Interviewer: The target is a bacterial acyl carrier protein: MNKKVEELIRIVLENRGKRSDIPIHSESHLRDDLGMDSLDLAELTVRIEAEYDVDVFADGIVSTVGEIEKKLS

The starting nanobody, numbered sequentially along its chain, is: QVQLVESGGGLVQAGGSLRLSCAASGFTISKNYMAWYRQAPGKEREWVAAIGKGDRLIKYADSVKGRFTISRDNAKNTVYLQMNSLKPEDTAVYYCYVLYSNQYWGQGTQVTVSA

Computed backbone of the complex, before any changes:
């Protein structure tokens, strides 16, 4: 589990006033498990790009934390 | 010391424009995630726009897309939010934000859009 990706997800959730202390695993679905909507995902992608120089949604739909992590390795 | 100071808010008629500025000190803005948020009375804080490292990735909330433009001037270490075609629904305190070593927020600048 990538700790920086987890940190960014928690920041997005917290800044949107959502519960941010939930379990986050590579198997976690961004929408269904973590409650992220399209606005949350837009915020997340810019934060990840700022850290890693990668736009994780550039090549298609990403549904899970693990899919994000795969694009960063 | 990381500091963010917003300016450029005010009262404007619907359909008008404003340009917000966020002067940053204590870090170089070009390498950091920077964003604008807003909060209307009685509402949750809303992410509005963000700009990534080197201006490569820019995203907007759907409610402002096509009307607002985020940009930065690295020479002035300043982030801008150009707000065009303003609506009463855009009335809020607007906050500048950076994720650097930690999260930092500006004090906010009030934008009021009258009908």
């Amino acid at each position: 589990m990538n700790k920086k990706v987890e940190e960014l997800i928690r920041i997005v959730l917290e800044n949107r006033g959502k519960r941010s202390d939930i379990p986050i695993h590579s198997e976690s679905h961004l929408r269904d498990d973590l409650g992220m909507d399209s606005l949350d995902l837009a915020e997340l992608t810019v934060r990840i790009e700022a850290e890693y120089d990668v736009d994780v949604f550039a090549d298609g739909i990403v549904s899970t934390v693990g899919e994000i992590e795969k694009k960063l390795s | 010391q990381v500091q963010l100071v917003e300016s450029g808010g005010g009262l404007v008629q619907a359909g008008g424009s404003l340009r917000l500025s966020c002067a940053a000190s204590g870090f170089t803005i070009s390498k950091n995630y920077m964003a604008w948020y807003r909060q209307a009375p009685g509402k949750e804080r809303e992410w509005v726009a963000a700009i990534g490292k080197g201006d490569r990735l820019i995203k907007y909330a759907d409610s402002v897309k096509g009307r607002f433009t985020i940009s930065r001037d690295n020479a002035k270490n300043t982030v801008y939010l150009q707000m065009n075609s303003l609506k009463p629904e855009d009335t809020a305190v607007y906050y500048c934000y950076v994720l650097y070593s930690n999260q930092y927020w500006g004090q906010g600048t009030q934008v009021t859009v009258s009908a």

All structures and binding effects discussed here are computed, and none is measured.

The first candidate puts alanine in place of the binder's Arg56, proline in place of Leu99 and methionine in place of Gln103. What happens?

Designer: Arg56 forms salt bridges with target Glu49 and Asp53. Leu99 and Gln103 touch target Ile11, and Gln103 hydrogen-bonds to target Asn15. Predicted affinity is far lower, with no reliable pose. Lost charge pairing or proline's backbone constraint could contribute. The starting design remains the template, the best so far and the base for further edits.

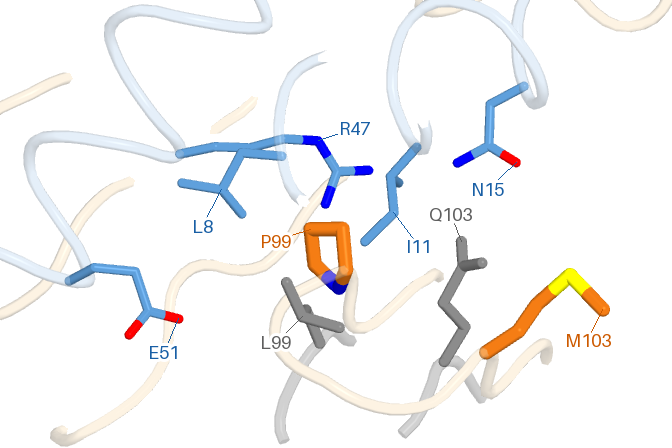
Proline in place of Leu99 and methionine in place of Gln103, overlaid on the template's pose near target Ile11 and Asn15, with old side chains gray, new ones orange and target residues blue. Each close-up shows one of several predicted models, with close polar atoms joined by dashes; the discussion ignores those that don't recur across predictions.

Interviewer: What about leucine in place of Tyr33, glycine in place of Ala50 and valine in place of Leu99?

Designer: The binder's Tyr33 and Ala50 rest on target Val46, Tyr33 also meets target Arg47, and Leu99 touches target Ile11. The modelled interaction gets much weaker. No dependable pose emerges, but shrinking all three side chains may loosen the packing.

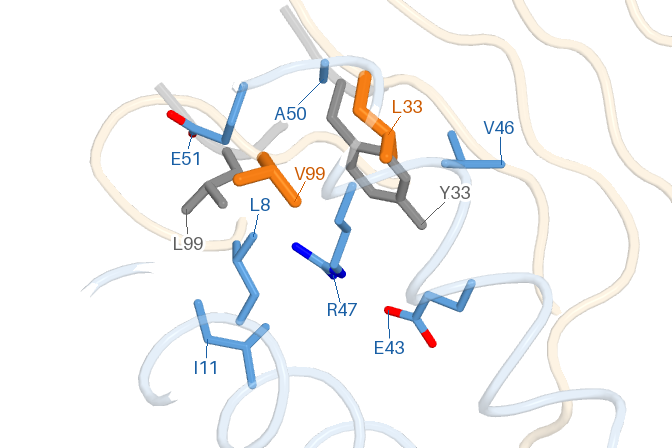
Leucine in place of Tyr33 and valine in place of Leu99, near target Ile11, Val46 and Arg47.

Interviewer: And proline in place of Lys53, with tyrosine in place of Leu99?

Designer: Lys53 touches target Ala50, pairs with target Asp53 and makes a backbone hydrogen bond with target Glu49. Leu99 contacts target Ile11. This candidate is predicted to bind better and becomes the template. Pro53 keeps only the alanine contact, while Tyr99 retains the packing and adds a hydrogen bond to target Glu7, a plausible source of the gain.

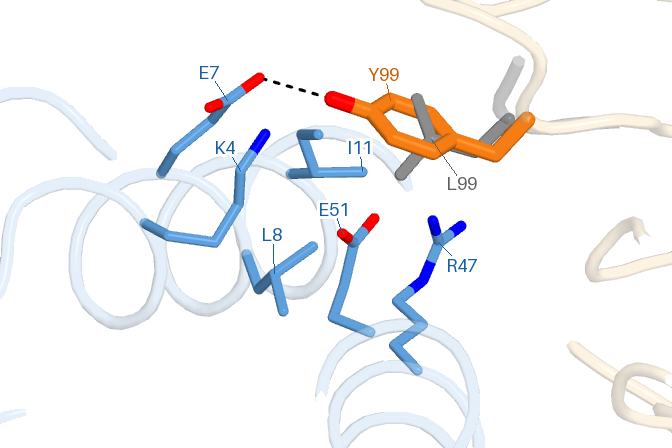
Tyrosine in place of Leu99, near target Glu7 and Ile11.

Interviewer: How about leucine in place of Tyr33, arginine in place of Lys59 and lysine in place of Gln103?

Designer: Tyr33 covers target Val46, Arg47 and Ala50, Lys59 touches target Thr45 and Val46, and Gln103 meets target Ile11 and Asn15. The edits are expected to reduce affinity sharply, and the pose is uncertain. Losing the aromatic ring is one possible cause.

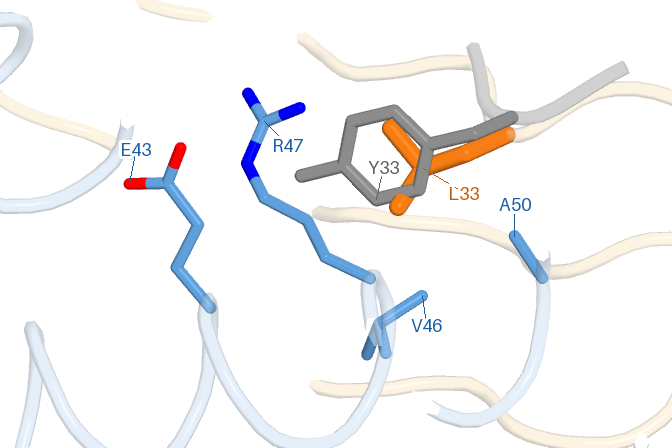
Leucine in place of Tyr33, near target Val46, Arg47 and Ala50.

Interviewer: What of asparagine in place of Arg56 and valine in place of Gln103?

Designer: Arg56 pairs with target Glu49 and Asp53, and Gln103 hydrogen-bonds to target Asn15. Predicted affinity is much lower, without a trustworthy pose. Asparagine lacks the charge and valine the polar group, so either loss might matter.

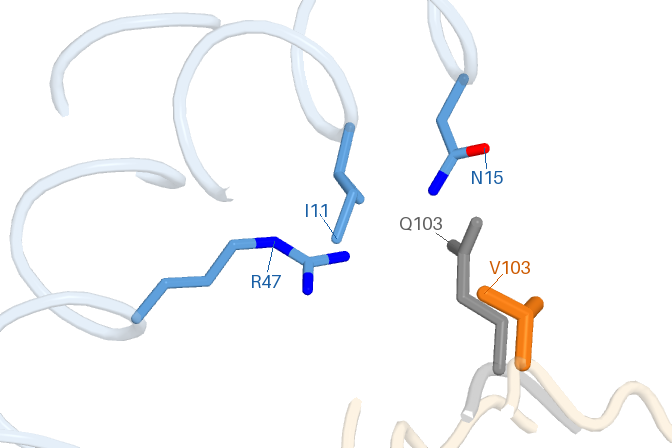
Valine in place of Gln103, overlaid on the template's pose near target Ile11 and Asn15.

Interviewer: Suppose we have valine in place of Ile51, lysine in place of Arg56 and leucine in place of Tyr97?

Designer: Ile51 grazes target Val46, Arg56 has those same salt bridges, and Tyr97 lies against target Arg47 and hydrogen-bonds to it. The candidate is predicted to bind far worse. Its placement is unresolved, but the first two edits are conservative, so I suspect the missing tyrosine.

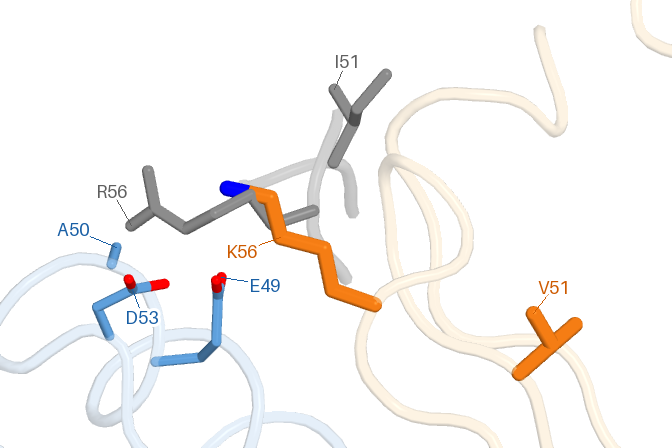
Lysine in place of Arg56 and valine in place of Ile51, with target Glu49 and Asp53.

Interviewer: And isoleucine in place of Tyr33, tyrosine in place of Gly52 and phenylalanine in place of Lys59?

Designer: All three face one target helix: Tyr33 at its Val46, Arg47 and Ala50, Gly52 lightly at its Val46 and Glu49, and Lys59 at its Thr45 and Val46. The modelled interaction gets far weaker, leaving no clear pose. A ring may not fit where glycine sits, though the other edits could also hurt.

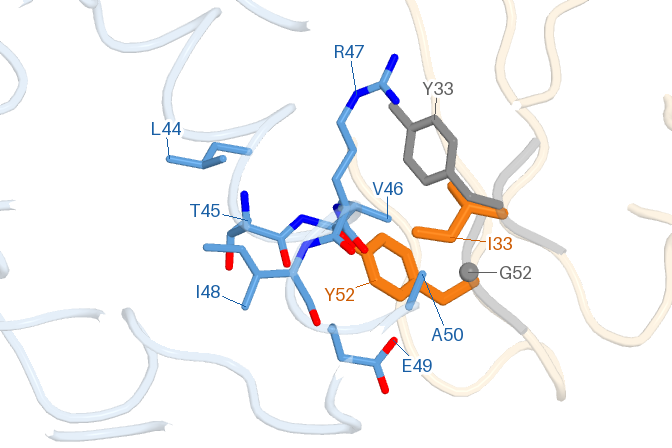
Isoleucine in place of Tyr33 and tyrosine in place of Gly52, overlaid on the template's pose near target Val46, Arg47 and Glu49.

Interviewer: What comes of valine in place of Met34 and lysine in place of Pro53?

Designer: Met34 has no lasting target contact, and Pro53 touches target Ala50. Predicted affinity is about the same, so the template stays. Lys53 recovers its bonds to target Glu49 and Asp53, while other packing contacts come and go. This hints that the earlier gain owes more to Tyr99 than to Pro53.

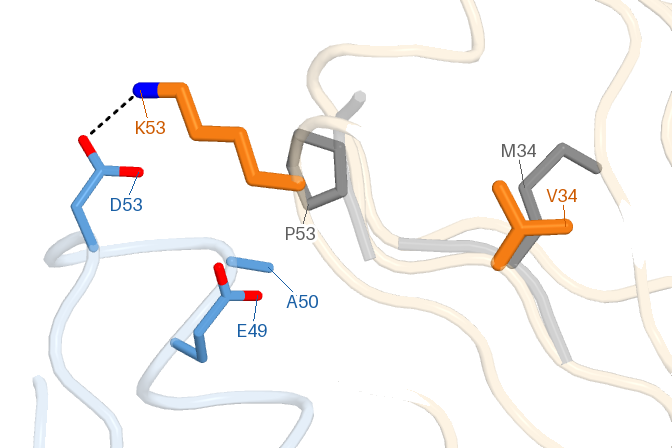
Lysine in place of Pro53 and valine in place of Met34, with target Glu49, Ala50 and Asp53.

Interviewer: How about valine in place of Ile29, asparagine in place of Lys31 and tyrosine in place of Asn32?

Designer: These lie in CDR1, the first binding loop, and none consistently touches the target. The edits are expected to enhance affinity and are carried forward. The new residues make no steady contact either. Elsewhere, the binder's framework residues Glu44 and Arg45 engage target Arg16, and Tyr37 settles against target Glu43, while Arg56 loses target Glu49. The binder may sit differently, but the contacts don't explain why.

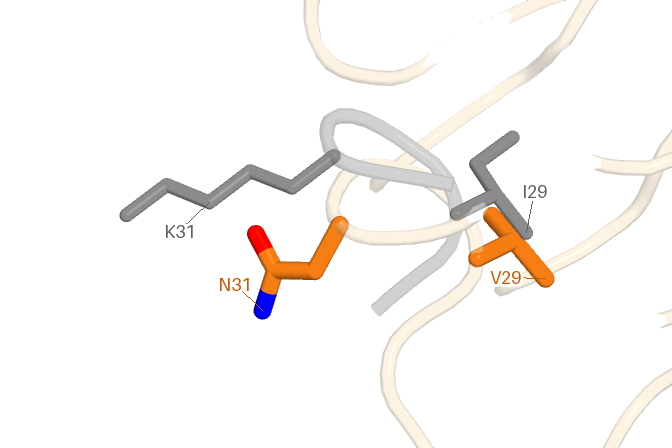
Valine in place of Ile29 and asparagine in place of Lys31, with no target residue near enough to draw.

Interviewer: And alanine in place of Leu57, arginine in place of Lys59 and glutamate in place of Tyr99?

Designer: Leu57 touches target Val46, Glu49 and Ala50, Lys59 touches target Val46, and Tyr99 meets target Glu7 and Ile11. Predicted affinity is higher, making this the template. Ala57 stays against target Glu49 and Ala50. Arg59 forms salt bridges with target Glu49 and Asp55, and Glu99 forms one with target Arg47. These pairs probably outweigh Glu99's closeness to the like-charged target Glu7 and the loss of Gln103's contacts.

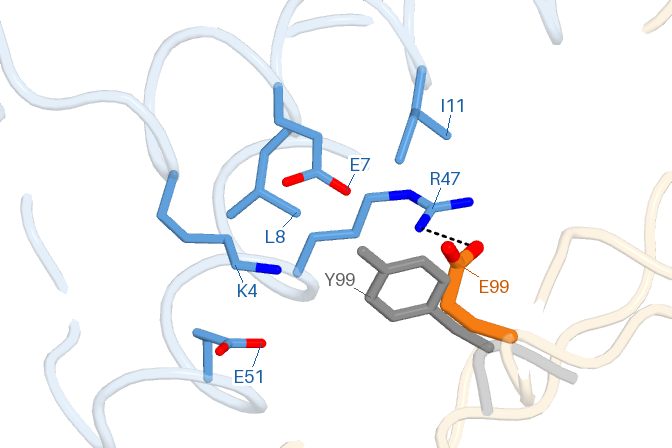
Glutamate in place of Tyr99, near target Glu7, Ile11 and Arg47.

Interviewer: What about glutamine in place of both Tyr33 and Tyr97?

Designer: Both rings lean on target Arg47. Tyr33 also covers target Val46, and Tyr97 hydrogen-bonds to target Asn15 and Arg47. The candidate is predicted to bind much worse and has no settled pose. Glutamine can hydrogen-bond, but probably cannot replace a ring's broad surface.

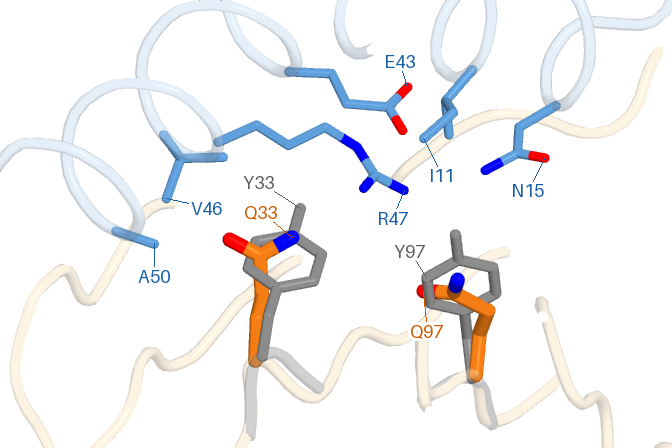
Glutamine in place of Tyr33 and Tyr97, overlaid on the template's pose near target Asn15, Val46 and Arg47.

Interviewer: Then aspartate in place of Tyr33, valine in place of Pro53 and tryptophan in place of Glu99?

Designer: Tyr33 rests on target Val46 and Arg47, Pro53 brushes target Ala50, and Glu99 pairs with target Arg47. Predicted affinity is far lower. The new contacts are unknown, but putting a charge beside the target's valine and removing a salt bridge could both be costly.

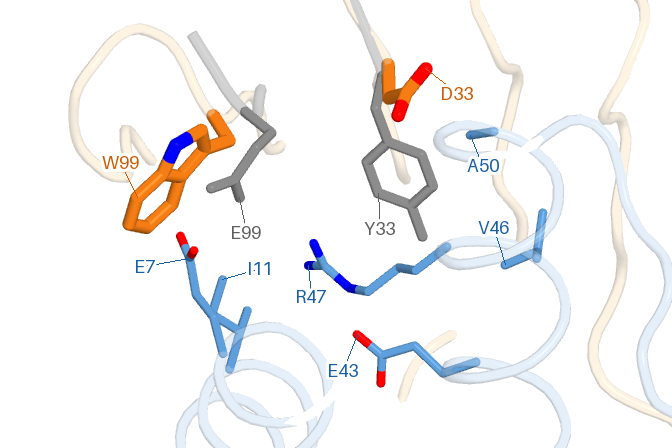
Aspartate in place of Tyr33 and tryptophan in place of Glu99, overlaid on the template's pose near target Glu7, Val46 and Arg47.

Interviewer: What follows from arginine in place of Gly52, serine in place of Ala57 and glycine in place of Arg59?

Designer: Gly52 skims target Ala50, Ala57 touches target Glu49 and Ala50, and Arg59 bridges target Glu49 and Asp55. The modelled interaction gets much weaker, with no credible pose. Arginine at 52 apparently cannot stand in for Arg59, and may crowd the helix.

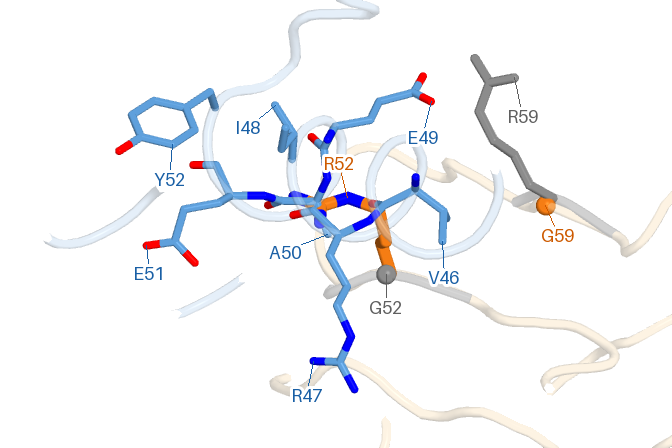
Arginine in place of Gly52 and glycine in place of Arg59, overlaid on the template's pose near target Val46, Glu49 and Ala50.

Interviewer: And leucine in place of Arg59, with glycine in place of Glu99?

Designer: Arg59 pairs with target Glu49 and Asp55, and Glu99 with target Arg47. The edits are expected to reduce affinity greatly. The pose is uncertain, but neither replacement can form a salt bridge, which is the likely reason.

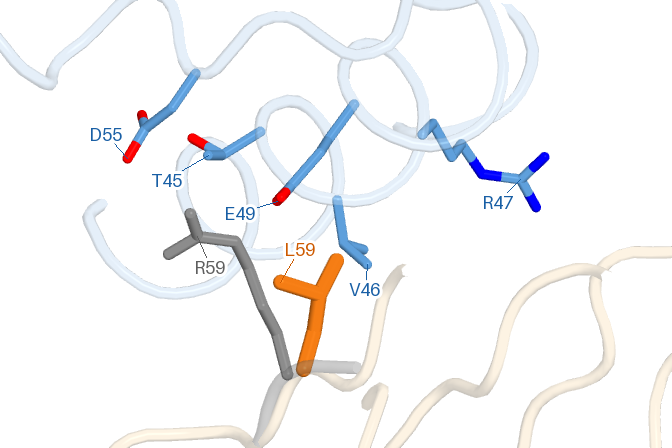
Leucine in place of Arg59, overlaid on the template's pose near target Glu49 and Asp55.

Interviewer: How about leucine in place of Ala57 and tyrosine in place of Glu99?

Designer: Ala57 touches target Glu49 and Ala50, while Glu99 pairs with target Arg47. The candidate is predicted to bind worse. Leu57 reaches more of the target and Tyr99 regains target Glu7 and Ile11, but Arg59 loses target Thr45 and Tyr97 loses target Asn15. The added packing seems not to repay those losses and the missing salt bridge.

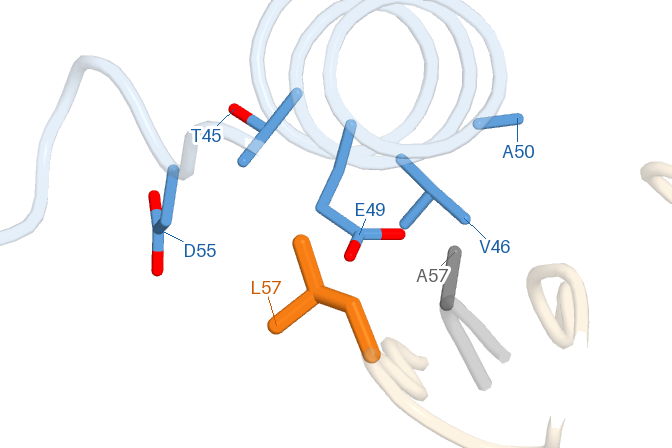
Leucine in place of Ala57, near target Thr45, Val46, Glu49 and Asp55.

Interviewer: What of leucine in place of Tyr33, glutamate in place of Gly52 and lysine in place of Tyr97?

Designer: Tyr33 covers target Val46 and Arg47, Gly52 grazes target Ala50, and Tyr97 bonds to target Asn15 and Arg47. Predicted affinity is much lower, with no reliable placement. Besides removing two rings, the edits may bring like charges near target Glu49 and Arg47.

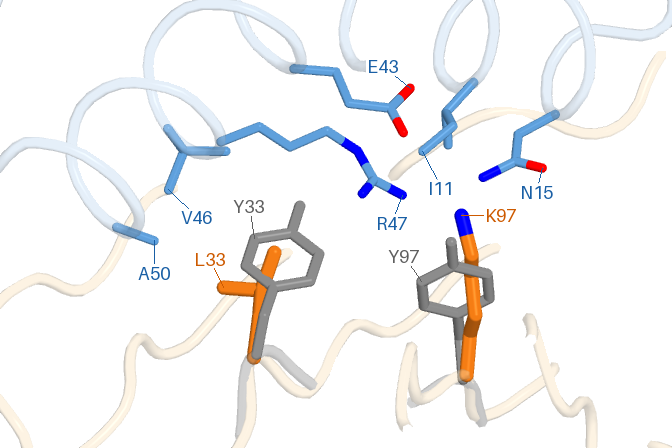
Leucine in place of Tyr33 and lysine in place of Tyr97, overlaid on the template's pose near target Asn15, Val46 and Arg47.

Interviewer: And leucine in place of Ala57, with lysine in place of Arg59?

Designer: Ala57 meets target Glu49 and Ala50. Arg59 lies across target Thr45 and Val46 and pairs with target Glu49 and Asp55. The modelled interaction gets far weaker. Leu57 adds a contact with target Val46, but Lys59 touches only that valine and forms neither salt bridge. Arginine's longer reach and forked tip probably matter beyond its charge.

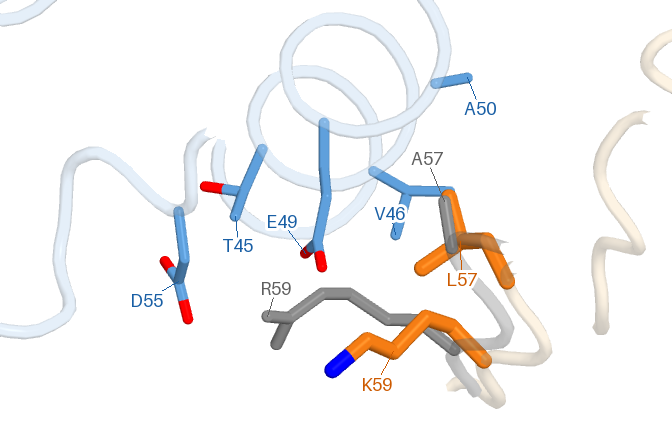
Lysine in place of Arg59 and leucine in place of Ala57, near target Val46, Glu49 and Asp55.

Interviewer: What about alanine in place of Pro53, serine in place of Ala57 and tryptophan in place of Tyr97?

Designer: Pro53 brushes target Ala50, Ala57 touches target Glu49 and Ala50, and Tyr97 bonds to target Asn15 and Arg47. The candidate is predicted to bind far worse, and its pose is unresolved. Tryptophan's bulk and lack of a hydroxyl may be responsible, though that edit is not isolated.

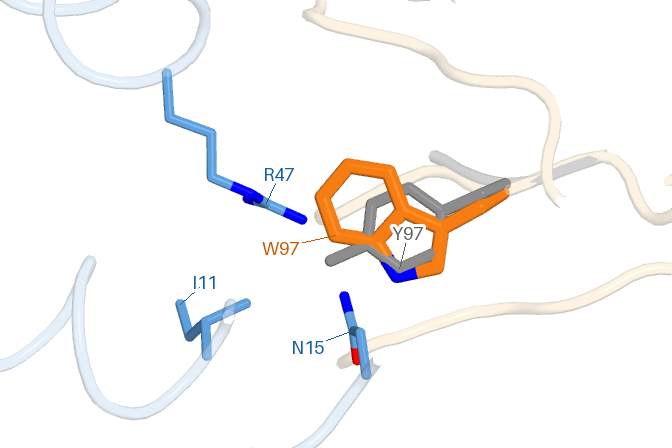
Tryptophan in place of Tyr97, overlaid on the template's pose near target Ile11, Asn15 and Arg47.

Interviewer: Which design comes out best overall?

Designer: The template carrying Val29, Asn31, Tyr32, Pro53, Ala57, Arg59 and Glu99, which is predicted to bind far better than the start: QVQLVESGGGLVQAGGSLRLSCAASGFTVSNYYMAWYRQAPGKEREWVAAIGPGDRAIRYADSVKGRFTISRDNAKNTVYLQMNSLKPEDTAVYYCYVEYSNQYWGQGTQVTVSA

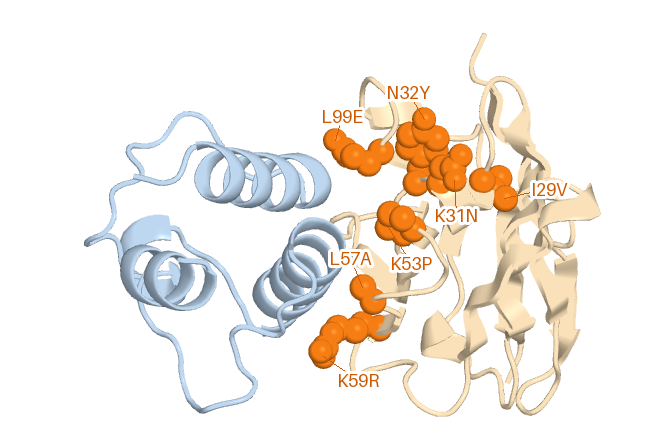
The final complex, with the target pale blue, the binder pale orange and side chains that differ from the start as orange spheres.

Interviewer: So what does this target want from a binder?

Designer: The predictions favor an aromatic core flanked by matched charges. Tyr33 covers target Val46 and Arg47, Trp47 lies along the target helix from Leu39 to Val46, and Tyr37 and Tyr97 hydrogen-bond to target Asn15 and Arg47. Around them, the favored combination is arginine at 59 for target Glu49 and Asp55, a small alanine at 57, and glutamate at 99 for target Arg47. Position 53 appears to accept proline or lysine, and CDR1 edits outside the contact surface can help.

Because the edits come in groups, single-position lessons remain inferences. Still, the predictions argue against replacing Tyr33 or Tyr97, putting a large side chain at Gly52, or giving up Arg59, even for lysine.